# Mutating a minibinder against a Colwelliaceae protein

The target was a response regulatory domain-containing protein from Colwelliaceae.

Target sequence: MTETANVAQRASNNLILLIDDQPIFLKAIAALLEELGYRVTPTSCPMEAIQFFKEKSYFLVLCDLYMSSLSGYKLLTRFNHDKPEQVCCLMTGAELDEPLLKKTLRLNNVKGYIKKPIKFEELDRLLANIKKQQLSV

Starting binder: DEIRRLKLRAISPMVNYIQALLDRGGSEEALEEILEEFREALRGATDPEELRALLDEYEDRVDREEEERRQ

Structure prediction before any mutation:
Amino acid sequence: MTETANVAQRASNNLILLIDDQPIFLKAIAALLEELGYRVTPTSCPMEAIQFFKEKSYFLVLCDLYMSSLSGYKLLTRFNHDKPEQVCCLMTGAELDEPLLKKTLRLNNVKGYIKKPIKFEELDRLLANIKKQQLSV
Amino acid sequence: DEIRRLKLRAISPMVNYIQALLDRGGSEEALEEILEEFREALRGATDPEELRALLDEYEDRVDREEEERRQ
Repeated sequence: MTETANVAQRASNNLILLIDDQPIFLKAIAALLEELGYRVTPTSCPMEAIQFFKEKSYFLVLCDLYMSSLSGYKLLTRFNHDKPEQVCCLMTGAELDEPLLKKTLRLNNVKGYIKKPIKFEELDRLLANIKKQQLSV
Repeated sequence: DEIRRLKLRAISPMVNYIQALLDRGGSEEALEEILEEFREALRGATDPEELRALLDEYEDRVDREEEERRQ
């Protein structure tokens, strides 16, 4: 009796972990990303995000900076320690000169950000660039 | 290809409209219904004229929300 091989096997990972503490905004962004061809795991809870992150690797972790219980900086710092190769980006209304945004952008796992309100061209460009990086290996 | 690009462009005003209504304190149930309406409209659109009209409608909704906030 042969054990089935671990067949993680799919051609490309298209999972996005989407973290924002406004539930209806999560649903709206998830709809956008699903129309772009991604599968979205939305969460409004940083502790739930940590659990999901333990269980899977993602094409992208897309995380809000300002959340009520745990900032995106602290969450992405933890993700950087746990899986430093996991690509993360911020989605935030913060202005570029805000100290917390600058600090978070210096994390090695943070590869970019999208400013709210969301512009399609910026999001599409960001996702395309990340996808090219994964395919060029 | 043109249809895909137009669909994606139309979703951005939709997301911003939802955010504007959240900022006004809209109920989550009403916003969910609006979101589902938007998703169905995008799935139903089959040509560029329909998609452009959809984009214009959502942009108009955002503009009306901004005008109402100023009053």

All structures and outcomes here were predicted computationally, and none was checked by experiment.

## Mutant 1: p.Val15Ala

In the p.Val15Ala variant, the predicted interaction with the target was weaker than in the starting design. Val15, on binder helix 1, had nestled against target Phe25, Ala28 and Ile29. With alanine, the binder could not be placed reliably, perhaps because a lone methyl group left this hydrophobic patch underfilled.

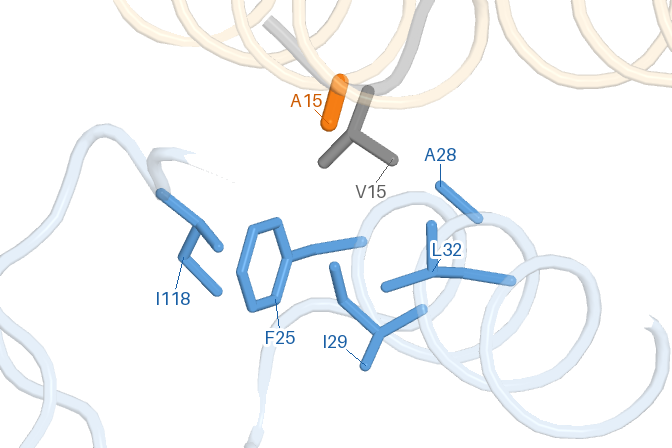
Binder p.Val15Ala near target Phe25, Ala28 and Ile29, with the old side chain gray, the new one orange and target residues blue. Throughout, dashed lines are the polar contacts of just the one model drawn; the discussion ignores those that don't recur across predictions.

## Mutant 2: p.Leu35Ala

The p.Leu35Ala change seemed to hurt predicted binding. Leu35, on binder helix 2, had rested against target Lys27 and Ala28, whereas the mutant had no dependable binding mode. Alanine was probably too short to reach that surface.

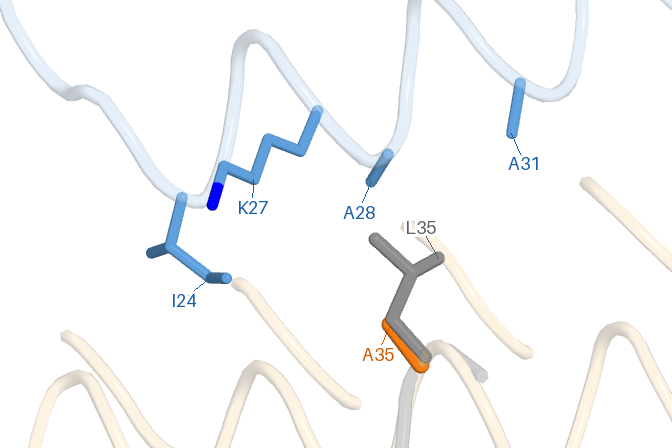
Binder p.Leu35Ala near target Lys27 and Ala28.

## Mutant 3: p.Val15Gln

The p.Val15Gln variant was predicted to engage the target less strongly than the current lead, still the starting design. Its placement was uncertain. Glutamine is longer than valine and polar, and likely suited the nonpolar patch of target Phe25, Ala28 and Ile29 poorly.

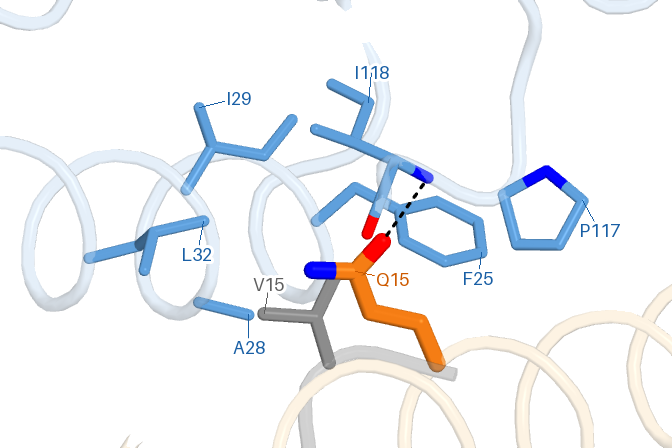
Binder p.Val15Gln near target Phe25, Ala28 and Ile29.

## Mutant 4: p.Arg4Val

The p.Arg4Val mutant looked like a wash in the predictions and was not kept. Arg4, early in binder helix 1, had only grazed target Leu36, and valine made no lasting contact, so there was apparently little to lose.

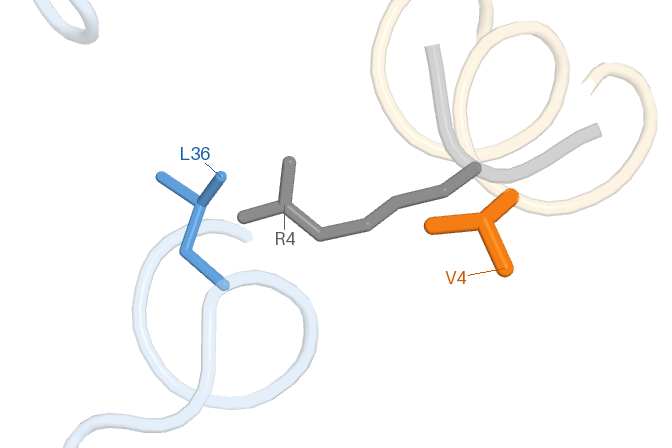
Binder p.Arg4Val near target Leu36.

## Mutant 5: p.Ile11Met

As modelled, p.Ile11Met appeared to boost binding, and the mutant became the current lead. On binder helix 1, Ile11 had touched target Leu32 and Glu35, while methionine met Leu32, Leu36 and Phe120. Its longer, flexible chain may have fitted this hydrophobic cluster better.

Nearby, binder Ser12 gained a hydrogen bond to the backbone of target Phe120, and binder Val15 and Arg9 reached target Phe120 and Glu121, respectively. Binder Asn16 lost its hydrogen bond to the backbone of target Ile118.

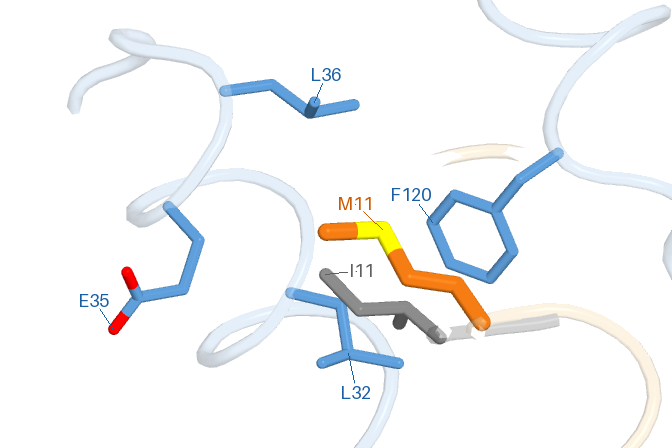
Binder p.Ile11Met near target Leu32, Glu35, Leu36 and Phe120.

## Mutant 6: p.Arg39Lys

Set against the current lead, p.Arg39Lys was indistinguishable in predicted binding and was not adopted. Arg39, on binder helix 2, had touched target Ala31 and formed a salt bridge with Glu35. Lysine kept only the Ala31 contact, while binder Arg43 settled against target Glu35, possibly compensating.

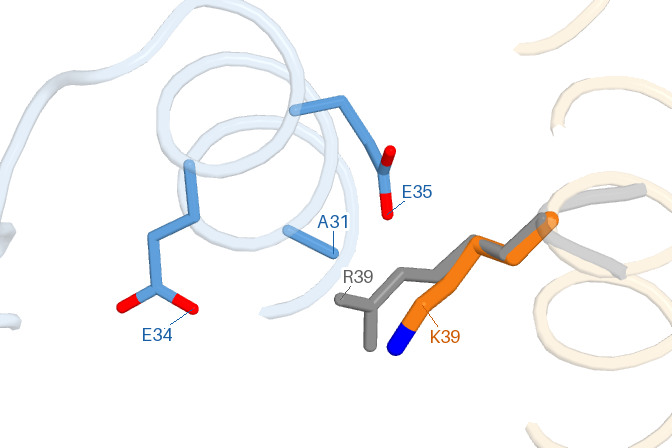
Binder p.Arg39Lys near target Ala31, Glu34 and Glu35.

## Mutant 7: p.Arg5His

In the p.Arg5His variant, the modelled interaction was preserved, and the current lead stood. Arginine and histidine alike merely brushed target Glu121 from binder helix 1, suggesting a peripheral position.

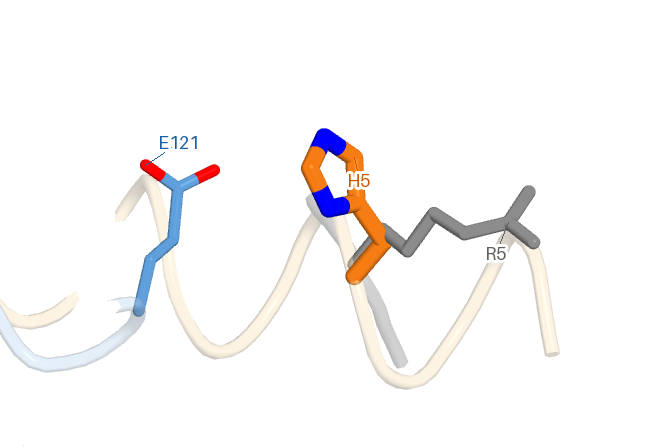
Binder p.Arg5His near target Glu121.

## Mutant 8: p.Arg43Met

The p.Arg43Met change seemed to do nothing to predicted binding and was dropped. On binder helix 2, methionine still lay against target Glu35 but could not form arginine's salt bridge. Either that charge pair contributed little or the packing made up for it.

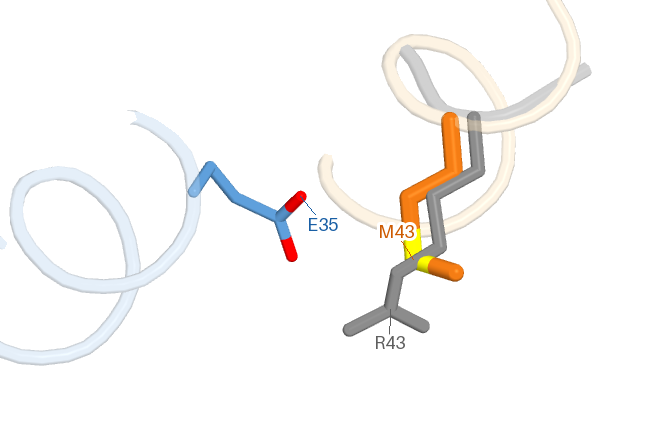
Binder p.Arg43Met near target Glu35.

## Mutant 9: p.Leu35Arg

The p.Leu35Arg variant was predicted to engage the target more strongly than the current lead, and replaced it. Arginine kept leucine's contacts with target Lys27 and Ala28 and extended to Ile24. Packing by its long aliphatic stem may have outweighed repulsion from the nearby positive Lys27.

The binder also shifted, so the gain need not have been local. Its Arg4 hydrogen-bonded to the backbone of target Glu35, and its Leu8 and Met11 met target Glu35 and Ala31, respectively. Binder Arg4 and Leu8 let go of target Asp124, and binder Arg9 stopped packing against target Glu121.

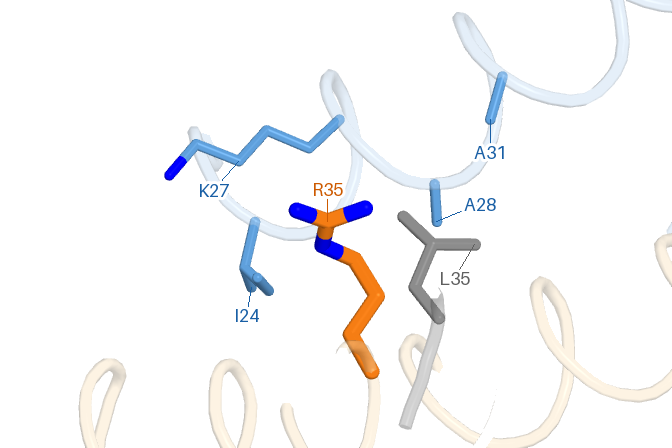
Binder p.Leu35Arg near target Ile24, Lys27 and Ala28.

## Mutant 10: p.Met11Ser

The p.Met11Ser mutant looked like a large step backward in the predictions. Binder Met11 had covered target Ala31, Leu32 and Glu35, and with serine no reliable complex emerged. A small hydroxyl-bearing side chain presumably could not replace that packing.

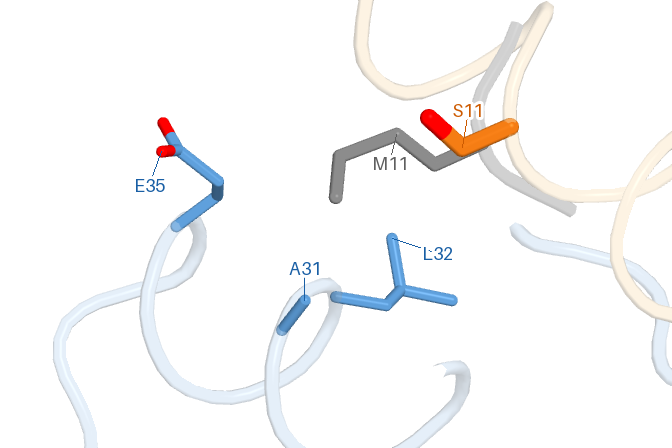
Binder p.Met11Ser near target Ala31, Leu32 and Glu35.

## Mutant 11: p.Asn16Met

As modelled, p.Asn16Met appeared to compromise binding severely. In the current lead, Asn16 on helix 1 lay against target Pro117 and Ile118 and once more hydrogen-bonded to the Ile118 backbone. Methionine lacks the amide that made this bond, which may explain why the mutant found no clear placement.

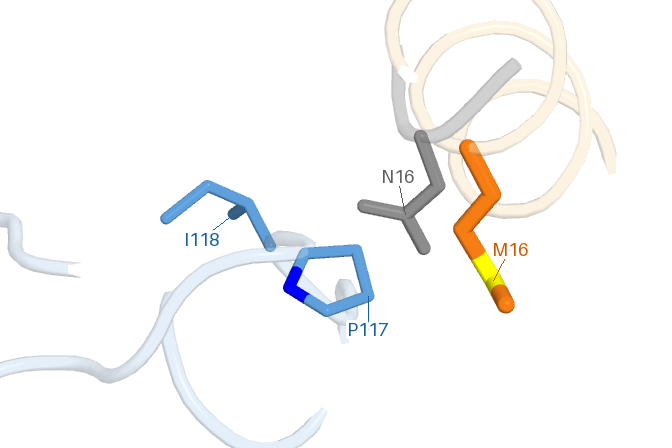
Binder p.Asn16Met near target Pro117 and Ile118.

## Mutant 12: p.Glu68Leu

Set against the current lead, p.Glu68Leu was superior in predicted binding and was carried forward. Neither residue at this site on binder helix 3 touched the target consistently, so the contacts did not explain the gain.

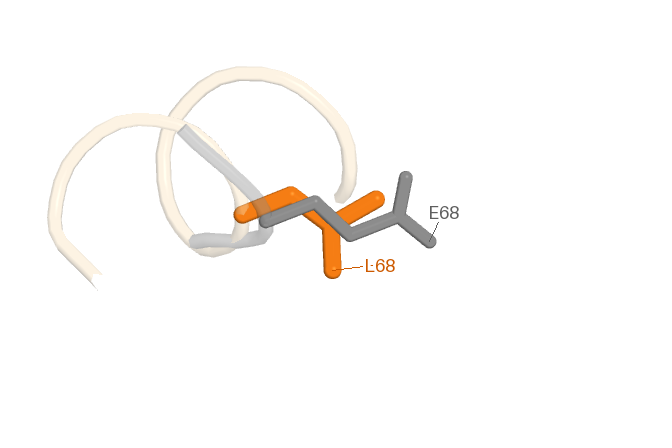
Binder p.Glu68Leu, with no target residue near enough to draw.

## Mutant 13: p.Arg5Ser

In the p.Arg5Ser variant, the predicted interaction was weakened. Neither side chain held a stable target contact, and binder Gln19 even gained a hydrogen bond to target Gln22. The contacts offered no reason for the loss.

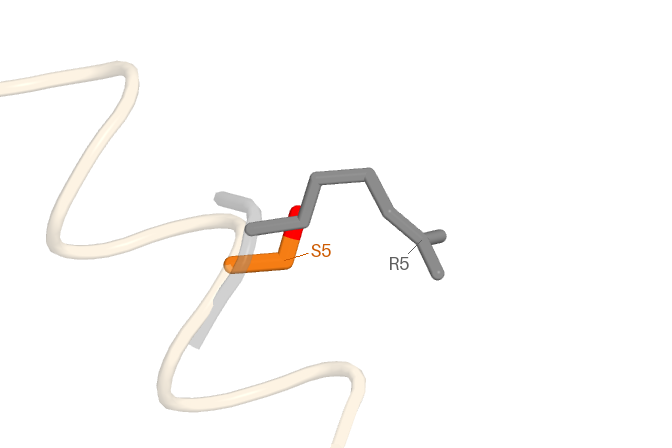
Binder p.Arg5Ser, with no target residue near enough to draw.

## Mutant 14: p.Val15Gln

The p.Val15Gln change, repeated on the current lead, seemed to hurt predicted binding badly. Valine had still contacted target Phe25, Ala28 and Ile29, and glutamine again left the binding mode unresolved. Burying a polar amide there probably remained costly.

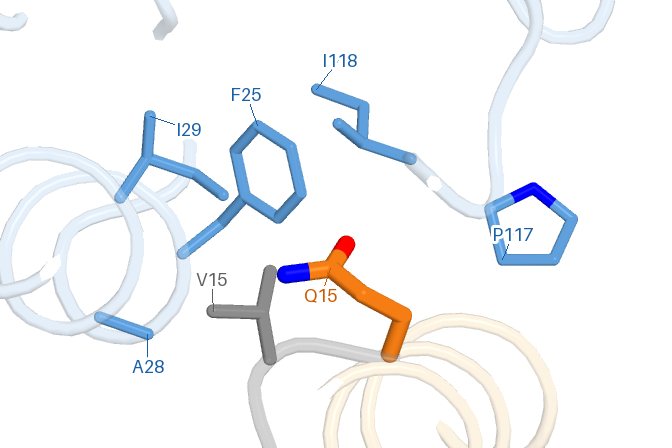
Binder p.Val15Gln near target Phe25, Ala28 and Ile29.

## Mutant 15: p.Asn16Trp

The p.Asn16Trp variant was predicted to engage the target far less strongly than the current lead. Tryptophan leaned on target Pro117 and Lys119 but lost asparagine's hydrogen bond to the Ile118 backbone. Binder Gln19 bonded to that backbone instead and touched target Pro117, without rescuing the design. Binder Val15 parted from target Phe25 and Ile29, and binder Arg9 lost a salt bridge to target Glu121, suggesting that the bulky ring pried helix 1 away.

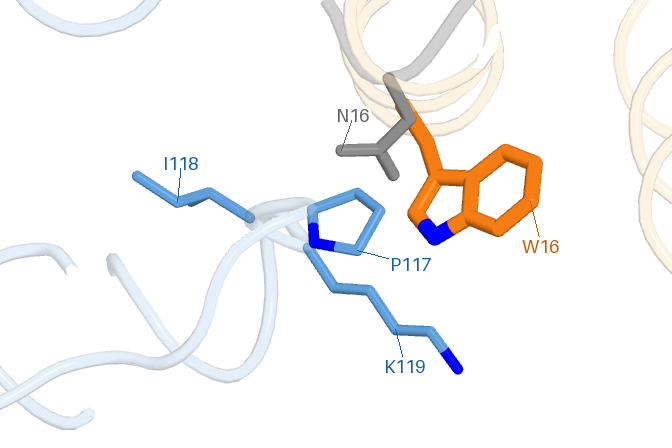
Binder p.Asn16Trp near target Pro117, Ile118 and Lys119.

## Mutant 16: p.Leu8Ile

The p.Leu8Ile mutant looked like a step backward in the predictions. Leu8, on binder helix 1, had contacted target Glu35, Leu36 and Phe120; isoleucine exchanged Glu35 for Glu121 and Asp124. Binder Arg4 and Arg9 also gained contacts with these latter acidic residues. However, binder Met11 left target Ala31 and Glu35 for Leu36, and binder Ser12 came off target Phe120. Branching closer to the backbone may have nudged the helix into a poorer fit.

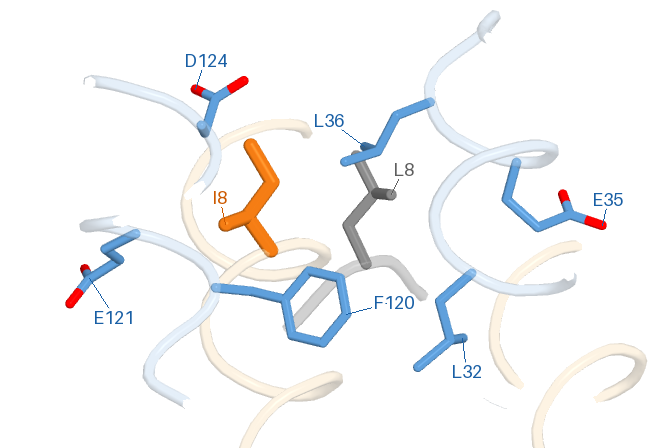
Binder p.Leu8Ile near target Glu35, Leu36, Phe120, Glu121 and Asp124.

## Mutant 17: p.Leu31Ile

As modelled, p.Leu31Ile appeared to boost binding, and it was kept. Both isomers touched target Ile24 from binder helix 2. Binder Leu22 newly reached target Phe25, while binder Arg9 lost its salt bridge to target Glu121. The altered shape perhaps improved the surrounding hydrophobic packing.

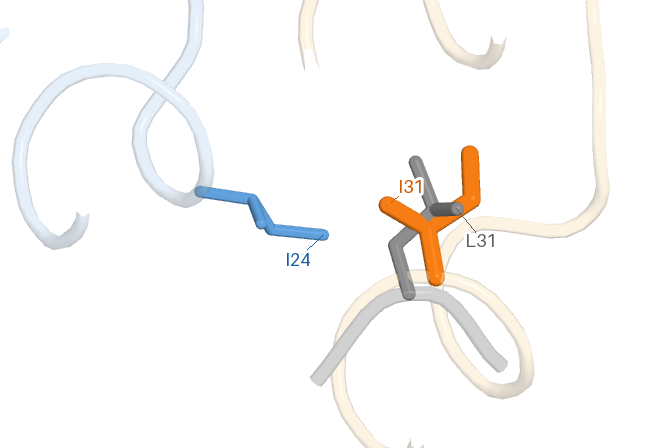
Binder p.Leu31Ile near target Ile24.

## What the target wanted from a binder

The best design was p.Ile11Met + p.Leu31Ile + p.Leu35Arg + p.Glu68Leu. It was predicted to be far better than the start, with a confidently modelled interface.

Final binder: DEIRRLKLRAMSPMVNYIQALLDRGGSEEAIEEIREEFREALRGATDPEELRALLDEYEDRVDREEELRRQ

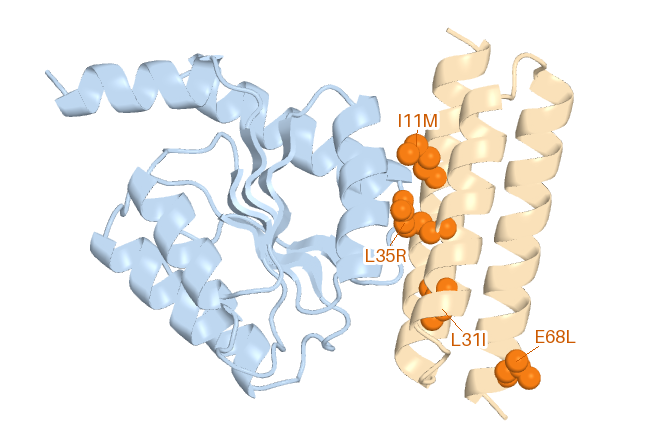
The final complex, with the target pale blue, the binder pale orange and the mutated side chains as orange spheres.

The predictions favored a hydrophobic face on binder helix 1: leucine at position 8 against target Leu36 and Phe120, methionine at 11 against target Leu32, and valine at 15 against target Phe25, Ala28 and Ile29. Beside this face, they favored a compact hydrogen-bonding residue, binder Asn16, at the backbone of target Ile118. Binder Ser12 bonded there too, but was never varied.

On helix 2, the predictions favored isoleucine at 31 and a long side chain at 35, where arginine did best, both against target Ile24. Binder Glu32, also never varied, formed a salt bridge with target Lys27. The salt bridges from binder positions 39 and 43 seemed individually dispensable.

The predictions argued against small residues at binder positions 11, 15 and 35, glutamine at 15, large hydrophobic residues at 16, isoleucine at 8 and, for unclear reasons, serine at 5.